Side-chain recognition of the EXLDI protein by an antibody Fv

The target is the EXLDI protein, possibly a single domain of it: MYYKRVELKVTNQGIHEHKIFQGVKIFSRSKLSKDQKSILTQKIYLTPKQNIVYYQRTDVNYDQNWQHKKDYYELAYDQLDREIVFKVCQDFDELCPFLESELLEKLKEKQAAGKFFEKLDI

The starting antibody Fv is: VH: EVQLVESGGGLVQPGGSLRLSCAASGFNLIFATIHWVRQAPGKGLEWLGEINVFDEDTDYADSVKGRFTISADTSKNTAYLQMNSLRAEDTAVYYCARVDNDKYTDAFDYWGQGTLVTVSS VL: DIQMTQSPSSLSASVGDRVTITCRASQDIYKYLAWYQQKPGKAPKLLIYSANKLQSGVPSRFSGSGSGTDFTLTISSLQPEDFATYYCQQDLELPFTFGQGTKVEIK

Backbone model:
Amino acid sequence: MYYKRVELKVTNQGIHEHKIFQGVKIFSRSKLSKDQKSILTQKIYLTPKQNIVYYQRTDVNYDQNWQHKKDYYELAYDQLDREIVFKVCQDFDELCPFLESELLEKLKEKQAAGKFFEKLDI
Amino acid sequence: EVQLVESGGGLVQPGGSLRLSCAASGFNLIFATIHWVRQAPGKGLEWLGEINVFDEDTDYADSVKGRFTISADTSKNTAYLQMNSLRAEDTAVYYCARVDNDKYTDAFDYWGQGTLVTVSS
Amino acid sequence: DIQMTQSPSSLSASVGDRVTITCRASQDIYKYLAWYQQKPGKAPKLLIYSANKLQSGVPSRFSGSGSGTDFTLTISSLQPEDFATYYCQQDLELPFTFGQGTKVEIK
């Protein structure tokens, strides 16, 4: 597994940022909320220094044809700052508010077992 | 009921291209991670790649990276495997499979019946 | 990549026999192992996930055990419908990898 350039769009109190880092994706999922009104996307990366990057975005579930609504999510980007979580931490236990304990245990085990390399273009 | 159905297999010459379809029913593809797995005649199973459909995030096995592309069309509830620069060793039955997002495992709980791709001159 | 090695490659057994198939990983995969059954001309079917958890709808004569690098699938009393090829798979890291298979045949 190789670290690669990751770019995440984040809004913090109306300020738009692009978070750019070297990372390996170890988790990604999208799911409906229980009331079916929103879609929760979660992504987790490891950095070369073994920091954990947690990204969470909530999107509005307007209809079932999301491919045709992709531009709508870009339009709503400025209005989602309170629905984006971007957290850098050193311990998976800091993610307890966001993830189930069984999933946190799997992620710890993926980190321990993983072999992560920087790609050298030399 | 959850069901996956592959289609689009057939005979193709080396260097050719083919697109496979994976039609899903009984669940919304947009919330799924779809995997492609192949099995050469009389051989074992080989993982080829995955797509997280909502964010269009993909990963590929080294054996197919750069030649195969996984995509999805949520309006048709269908995932695709575009295969380019086909070789004789790509001859296999191709399966699509799903991971249950509510479990803490990446085991494949549903598979399609497969579609045969034969690469021969 | 994590290599998965099954043993035996094939076996012959009679209805009612206890059958044991083993799977070894090239590194620690903790409990992240699945077992599949495949009959000729059919897709694989999930039997066991997370090393020892029985998939819904799978008969209780199937069981899994092990952790780390050594895993076992057991069929406590072989039935006529159990003659098939069995595969293990690690699901800890990409690329996911499968054992070479174990064919269970009628004696």

The site spans strands bearing Lys25, Ser28 to Leu32 and Lys43, which face the heavy chain, and a helix bearing Glu102, Lys106, Glu109 and Lys110, which faces mainly the light chain. Lys115 lies in a loop beyond it. Numbering is sequential along each chain, and residues given without a chain belong to the target.

All structures and binding effects here are model predictions, and experiments might show otherwise. Each variant is built on and compared with the reference, the best design so far.

The first variant changes heavy-chain tyrosine 104 to proline and light-chain leucine 92 to phenylalanine. The tyrosine rests on Glu100, Glu102 and Leu103, and the leucine on Lys110. Following these mutations, the Fv is predicted to bind more strongly, and it becomes the reference. The proline retains Glu102 and Leu103, while the phenylalanine spreads across Glu109, Lys110, Ala113 and Lys115. Broader packing may help, though neither mutation is tested alone.

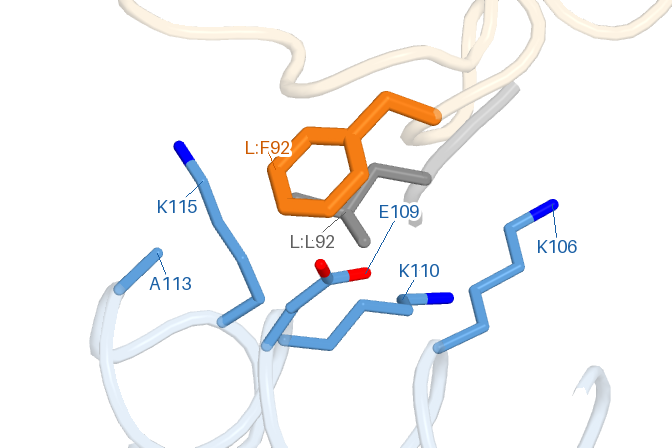
Light-chain leucine 92 to phenylalanine near Lys110, Ala113 and Lys115, with the old side chain gray, the new one orange and target residues blue. Throughout, dashed lines are the polar contacts of just the one model drawn; the discussion ignores those that don't recur across predictions.

Next come heavy-chain phenylalanine 31 to methionine, heavy-chain aspartate 102 to tyrosine and light-chain tyrosine 30 to glutamate. The original residues respectively pack against Ser30 to Leu32, pair with Lys31 and lie on Glu109. The changes push predicted binding sharply downward. No reliable complex emerges, so any explanation is tentative, but a glutamate beside Glu109 would invite repulsion.

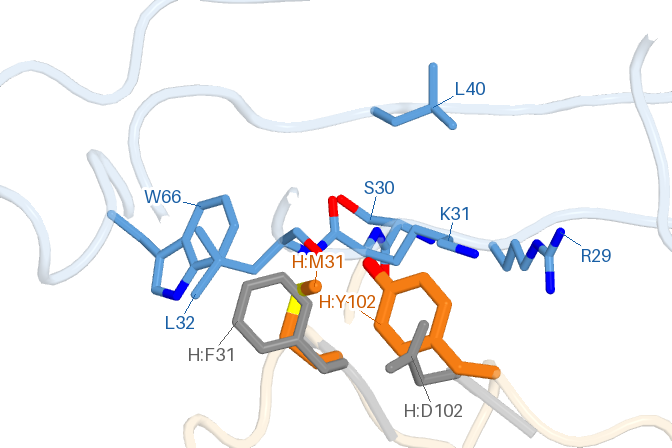
Heavy-chain phenylalanine 31 to methionine and aspartate 102 to tyrosine, overlaid on the earlier pose near Ser30, Lys31 and Leu32.

Heavy-chain phenylalanine 31 to methionine recurs with light-chain glutamine 27 to lysine and light-chain phenylalanine 92 to glutamate. The glutamine hydrogen-bonds to Lys115, which the light-chain phenylalanine also touches. The prediction flags a possible large loss of affinity. The binding mode is again unresolved. Lysine may repel Lys115 and glutamate may repel Glu109, while the methionine common to both variants remains a suspect.

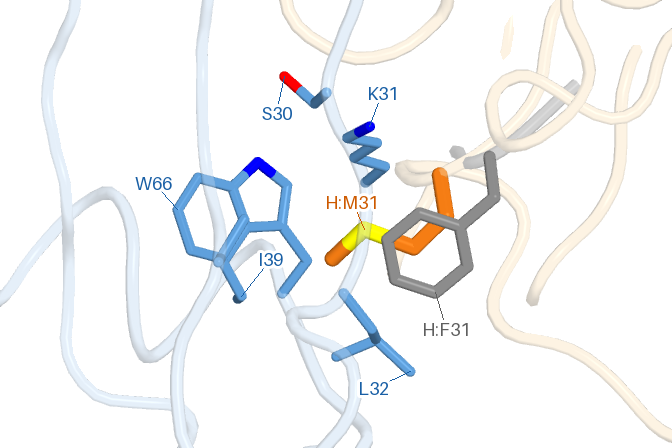
Heavy-chain phenylalanine 31 to methionine beside Lys31, Leu32 and Ile39.

Another variant takes heavy-chain phenylalanine 54 to tryptophan and light-chain tyrosine 30 to histidine. The former packs on Ser30 and Thr41, the latter on Glu109. On evaluation, it is expected to bind about as strongly as the reference, which stays. Both new rings keep the packing and add hydrogen bonds, to Ser30 and Glu109 respectively. Such bonds may merely replace those made with water.

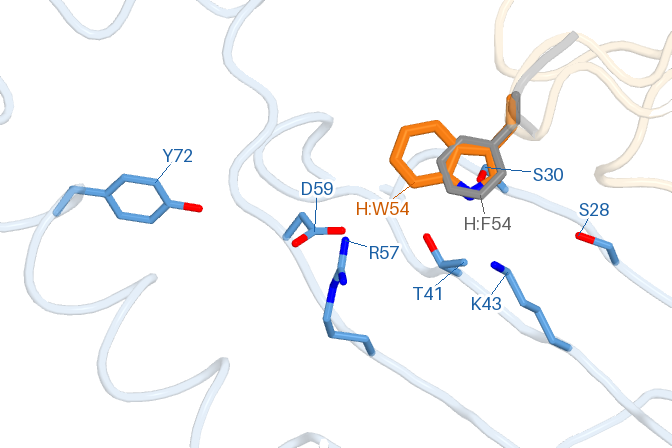
Heavy-chain phenylalanine 54 to tryptophan near Ser30 and Thr41.

Heavy-chain aspartate 57 to tyrosine is then paired with light-chain phenylalanine 92 to tyrosine. The aspartate only grazes Lys25, while the phenylalanine covers Glu109, Lys110, Ala113 and Lys115. Following these mutations, modelled binding is far weaker. No dependable pose is found. Lost charge or an ill-fitting hydroxyl could matter, but the contacts do not explain so large a drop.

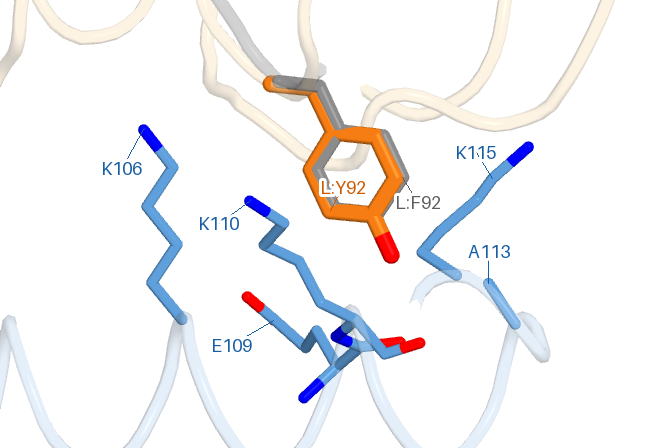
Light-chain phenylalanine 92 to tyrosine, overlaid on the earlier pose near Lys110, Ala113 and Lys115.

The next variant combines heavy-chain threonine 33 to lysine, light-chain tyrosine 32 to tryptophan and light-chain glutamate 93 to aspartate. The threonine has no stable partner, the tyrosine contacts Lys106 and Glu109, and the glutamate pairs with Lys115. Together they push predicted binding upward, and all are carried into a new reference.

The new lysine only brushes Ser28. The tryptophan packs on Glu102 and Lys106 and preserves the hydrogen bond to Glu109, while the aspartate pairs with both Lys110 and Lys115. Salt bridges also appear from light-chain Lys31 and light-chain Lys53 to Glu102, and from light-chain Asp91 to Lys106. Better charge matching along the helix plausibly underlies the gain.

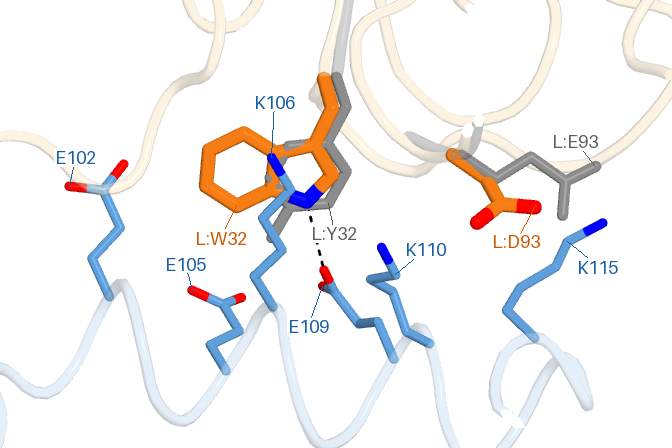
Light-chain tyrosine 32 to tryptophan and glutamate 93 to aspartate near Glu102, Lys106, Glu109, Lys110 and Lys115.

The light chain now receives tyrosine 30 to glutamine, aspartate 91 to methionine and aspartate 93 to alanine. The tyrosine lies on Glu109, and the aspartates pair with Lys106, Lys110 and Lys115. The model flags a possible steep fall in affinity. The glutamine still touches Glu109, but the aspartates' salt bridges vanish and the pose moves. Removing both acids from this lysine-rich surface is the likeliest cause.

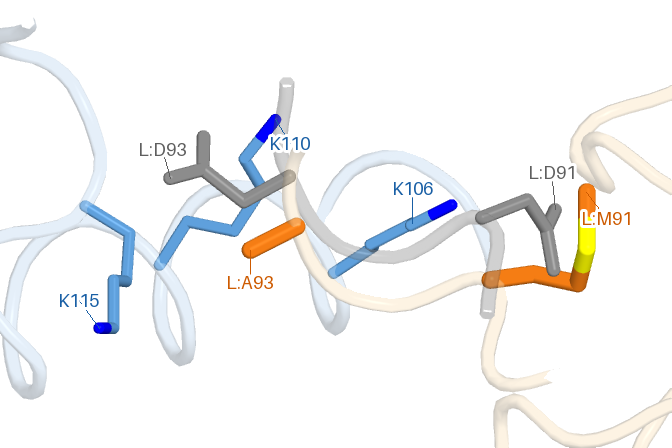
Light-chain aspartate 91 to methionine and aspartate 93 to alanine near Lys106, Lys110 and Lys115.

Heavy-chain phenylalanine 31 to asparagine comes with heavy-chain threonine 105 to aspartate and light-chain aspartate 91 to glutamate. The phenylalanine covers Ser30 to Leu32 and Ile39, the threonine skims Lys106, and the aspartate pairs with that lysine. This variant is computed to bind about as well as the reference and is not retained. The asparagine hydrogen-bonds to the Leu32 backbone, and heavy-chain Ile30 takes up packing on Leu32 and Ile39, perhaps compensating for the ring. The new aspartate finds no steady partner, and the glutamate keeps only a backbone hydrogen bond to Lys106, suggesting that this salt bridge alone is dispensable.

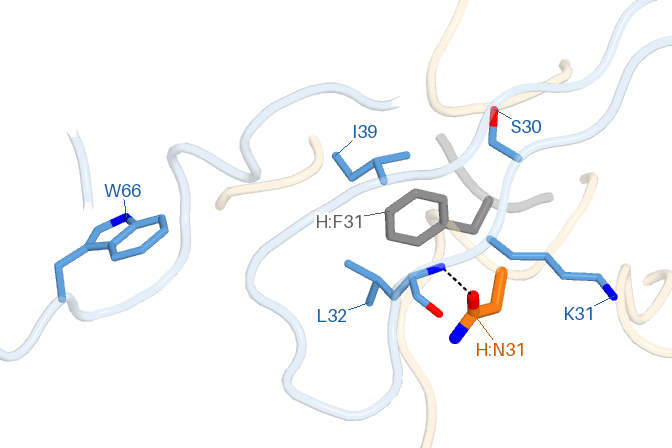
Heavy-chain phenylalanine 31 to asparagine beside Leu32 and Ile39.

Next are heavy-chain asparagine 52 to glutamine, heavy-chain phenylalanine 54 to arginine and light-chain phenylalanine 92 to glutamine. The asparagine hydrogen-bonds to Ser28. The heavy-chain ring lies on Ser28 to Ser30, Thr41 and Lys43, and the light-chain ring on the patch around Lys110. Following these mutations, the Fv is predicted to bind much more weakly. It has no trustworthy pose. Arginine may be unwelcome near Arg29 and Lys43, and a longer amide may overshoot Ser28.

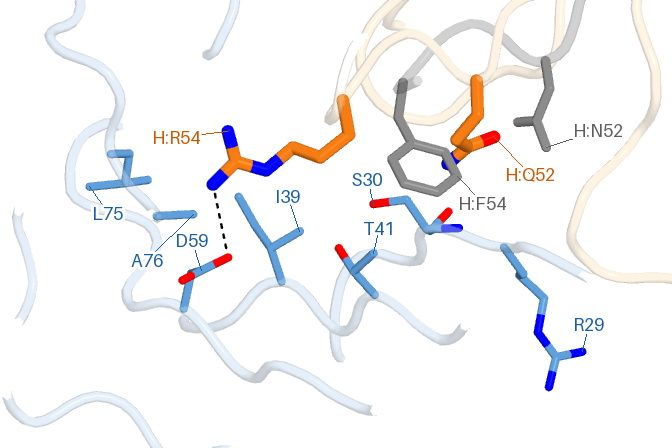
Heavy-chain asparagine 52 to glutamine and phenylalanine 54 to arginine near Arg29, Ser30 and Thr41.

A light-chain variant takes tryptophan 32 to aspartate and phenylalanine 92 to tryptophan. The first ring contacts Glu102, Lys106 and Glu109, and the second reaches from Glu109 to Lys115. The pair pushes modelled binding downward. The aspartate bridges to Lys106 but gives up both glutamates, and the new tryptophan misses Ala113. Light-chain Asp91, light-chain Lys31 and light-chain Gln27 also lose polar contacts. The new salt bridge apparently cannot repay these losses.

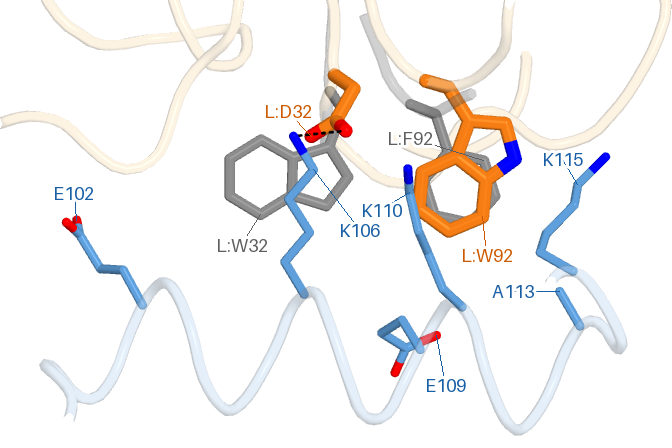
Light-chain tryptophan 32 to aspartate and phenylalanine 92 to tryptophan near Glu102, Lys106, Glu109 and Ala113.

Heavy-chain phenylalanine 31 to proline is tried with light-chain tyrosine 30 to histidine, replacing the rings on the Leu32 patch and on Glu109. The prediction suggests little or no change in affinity, and the reference stands. Histidine keeps its neighbor Glu109. Proline retains Ser30 to Leu32, while heavy-chain Phe54 picks up Ile39, which may offset the smaller side chain.

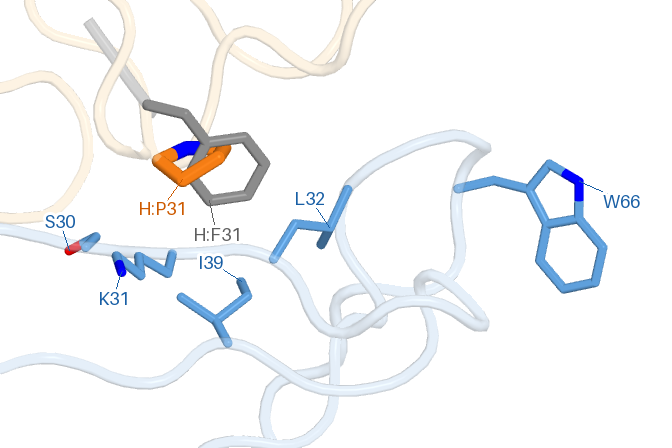
Heavy-chain phenylalanine 31 to proline beside Ser30, Lys31, Leu32 and Ile39.

The following variant has heavy-chain aspartate 55 to serine and light-chain tyrosine 30 to asparagine. The aspartate pairs with Lys25 and hydrogen-bonds to Ser28, and the tyrosine rests on Glu109. On evaluation, it is expected to bind more weakly than the reference. The asparagine packs against and hydrogen-bonds to Glu109, but the serine hardly reaches Ser28. The lost acid is a probable cause, although the lost ring may contribute.

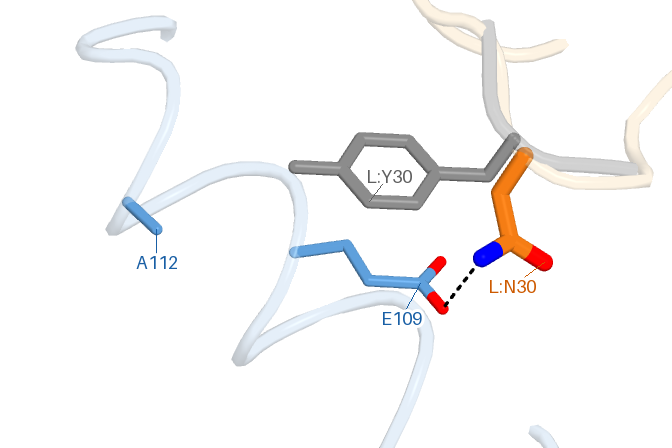
Light-chain tyrosine 30 to asparagine near Glu109 and Ala112.

Heavy-chain phenylalanine 54 to serine is combined with heavy-chain proline 104 to aspartate and light-chain phenylalanine 92 to leucine. These residues respectively cover the strands around Ser30, touch Glu102, Leu103 and Lys106, and span the Lys110 patch. Following these mutations, predicted binding is about as strong as before, and the reference is kept. The serine makes only glancing contacts, the aspartate approaches the like-charged Glu100, and the leucine packs only on Lys110. The contacts do not explain this tolerance, but neither phenylalanine seems essential.

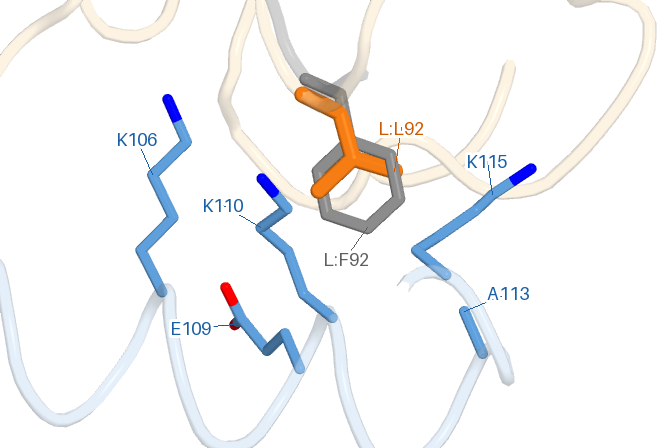
Light-chain phenylalanine 92 to leucine near Lys110, Ala113 and Lys115.

In the heavy chain, phenylalanine 54 to serine returns with aspartate 55 to glutamate and threonine 105 to tyrosine. The ring lies across the strands, the aspartate engages Lys25 and Ser28, and the threonine skims Lys106. These mutations push computed binding upward, making this the reference. The serine hydrogen-bonds to Ser30, the glutamate pairs with both Lys25 and Lys43, and the tyrosine only grazes Lys106. The longer acid may exploit room vacated by the ring, though its effect is not isolated.

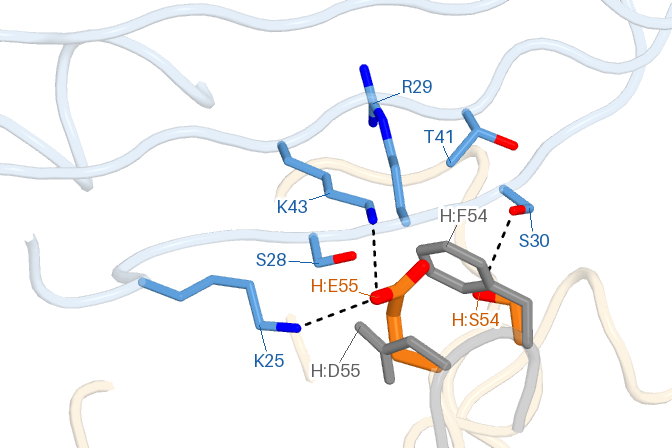
Heavy-chain phenylalanine 54 to serine and aspartate 55 to glutamate near Lys25, Ser30 and Lys43.

A further heavy-chain variant takes aspartate 57 to glutamate, asparagine 101 to aspartate and lysine 103 to threonine. The aspartate pairs with Lys25, the asparagine contacts Arg29 and the Ser30 backbone, and the lysine brushes Arg29 and Glu100. The model flags affinity as probably unchanged, so the reference holds. The Lys25 and Arg29 contacts persist. The bond to Ser30 and the bridge from heavy-chain Asp102 to Lys31 disappear, perhaps balanced by added packing on Glu100 and Glu102.

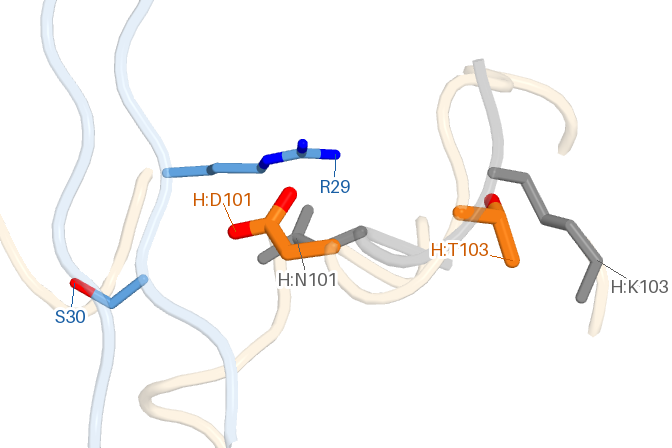
Heavy-chain asparagine 101 to aspartate and lysine 103 to threonine near Arg29 and Ser30.

The best design carries heavy-chain Lys33, Ser54, Glu55, Pro104 and Tyr105, and light-chain Trp32, Phe92 and Asp93. Its interface is modelled with confidence, and it is predicted to bind far better than the starting Fv: VH: EVQLVESGGGLVQPGGSLRLSCAASGFNLIFAKIHWVRQAPGKGLEWLGEINVSEEDTDYADSVKGRFTISADTSKNTAYLQMNSLRAEDTAVYYCARVDNDKPYDAFDYWGQGTLVTVSS VL: DIQMTQSPSSLSASVGDRVTITCRASQDIYKWLAWYQQKPGKAPKLLIYSANKLQSGVPSRFSGSGSGTDFTLTISSLQPEDFATYYCQQDFDLPFTFGQGTKVEIK

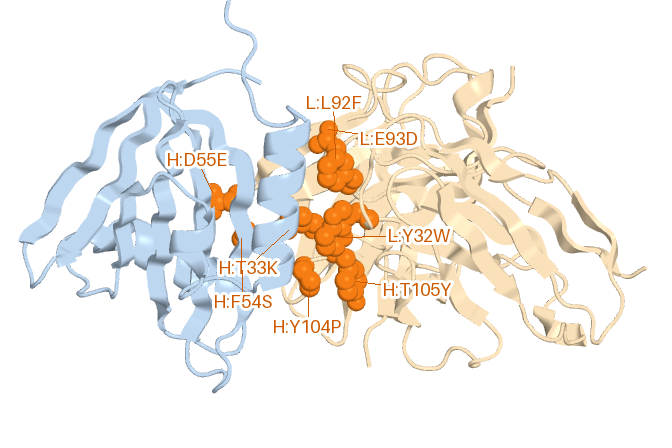
The final complex, with the target pale blue, the Fv pale orange and side chains that differ from the start as orange spheres.

The predictions favor acids facing the target's lysines: heavy-chain 55 and 57 toward Lys25 and Lys43, and light-chain 91 and 93 toward Lys106, Lys110 and Lys115. Along the helix they favor tryptophan at light-chain 32, phenylalanine or leucine at light-chain 92, and tyrosine or histidine at light-chain 30. Heavy-chain Asn52 holds Ser28 in the best design. Heavy-chain 31 accepts phenylalanine, asparagine or proline, and heavy-chain 54 accepts a ring or serine, the latter faring best beside heavy-chain Glu55.

They disfavor stripping away those acids, placing an acid beside Glu109 or a base near Lys43 or Lys115, and using methionine at heavy-chain 31. Because every variant combines mutations, these preferences remain inferences from the combinations tried.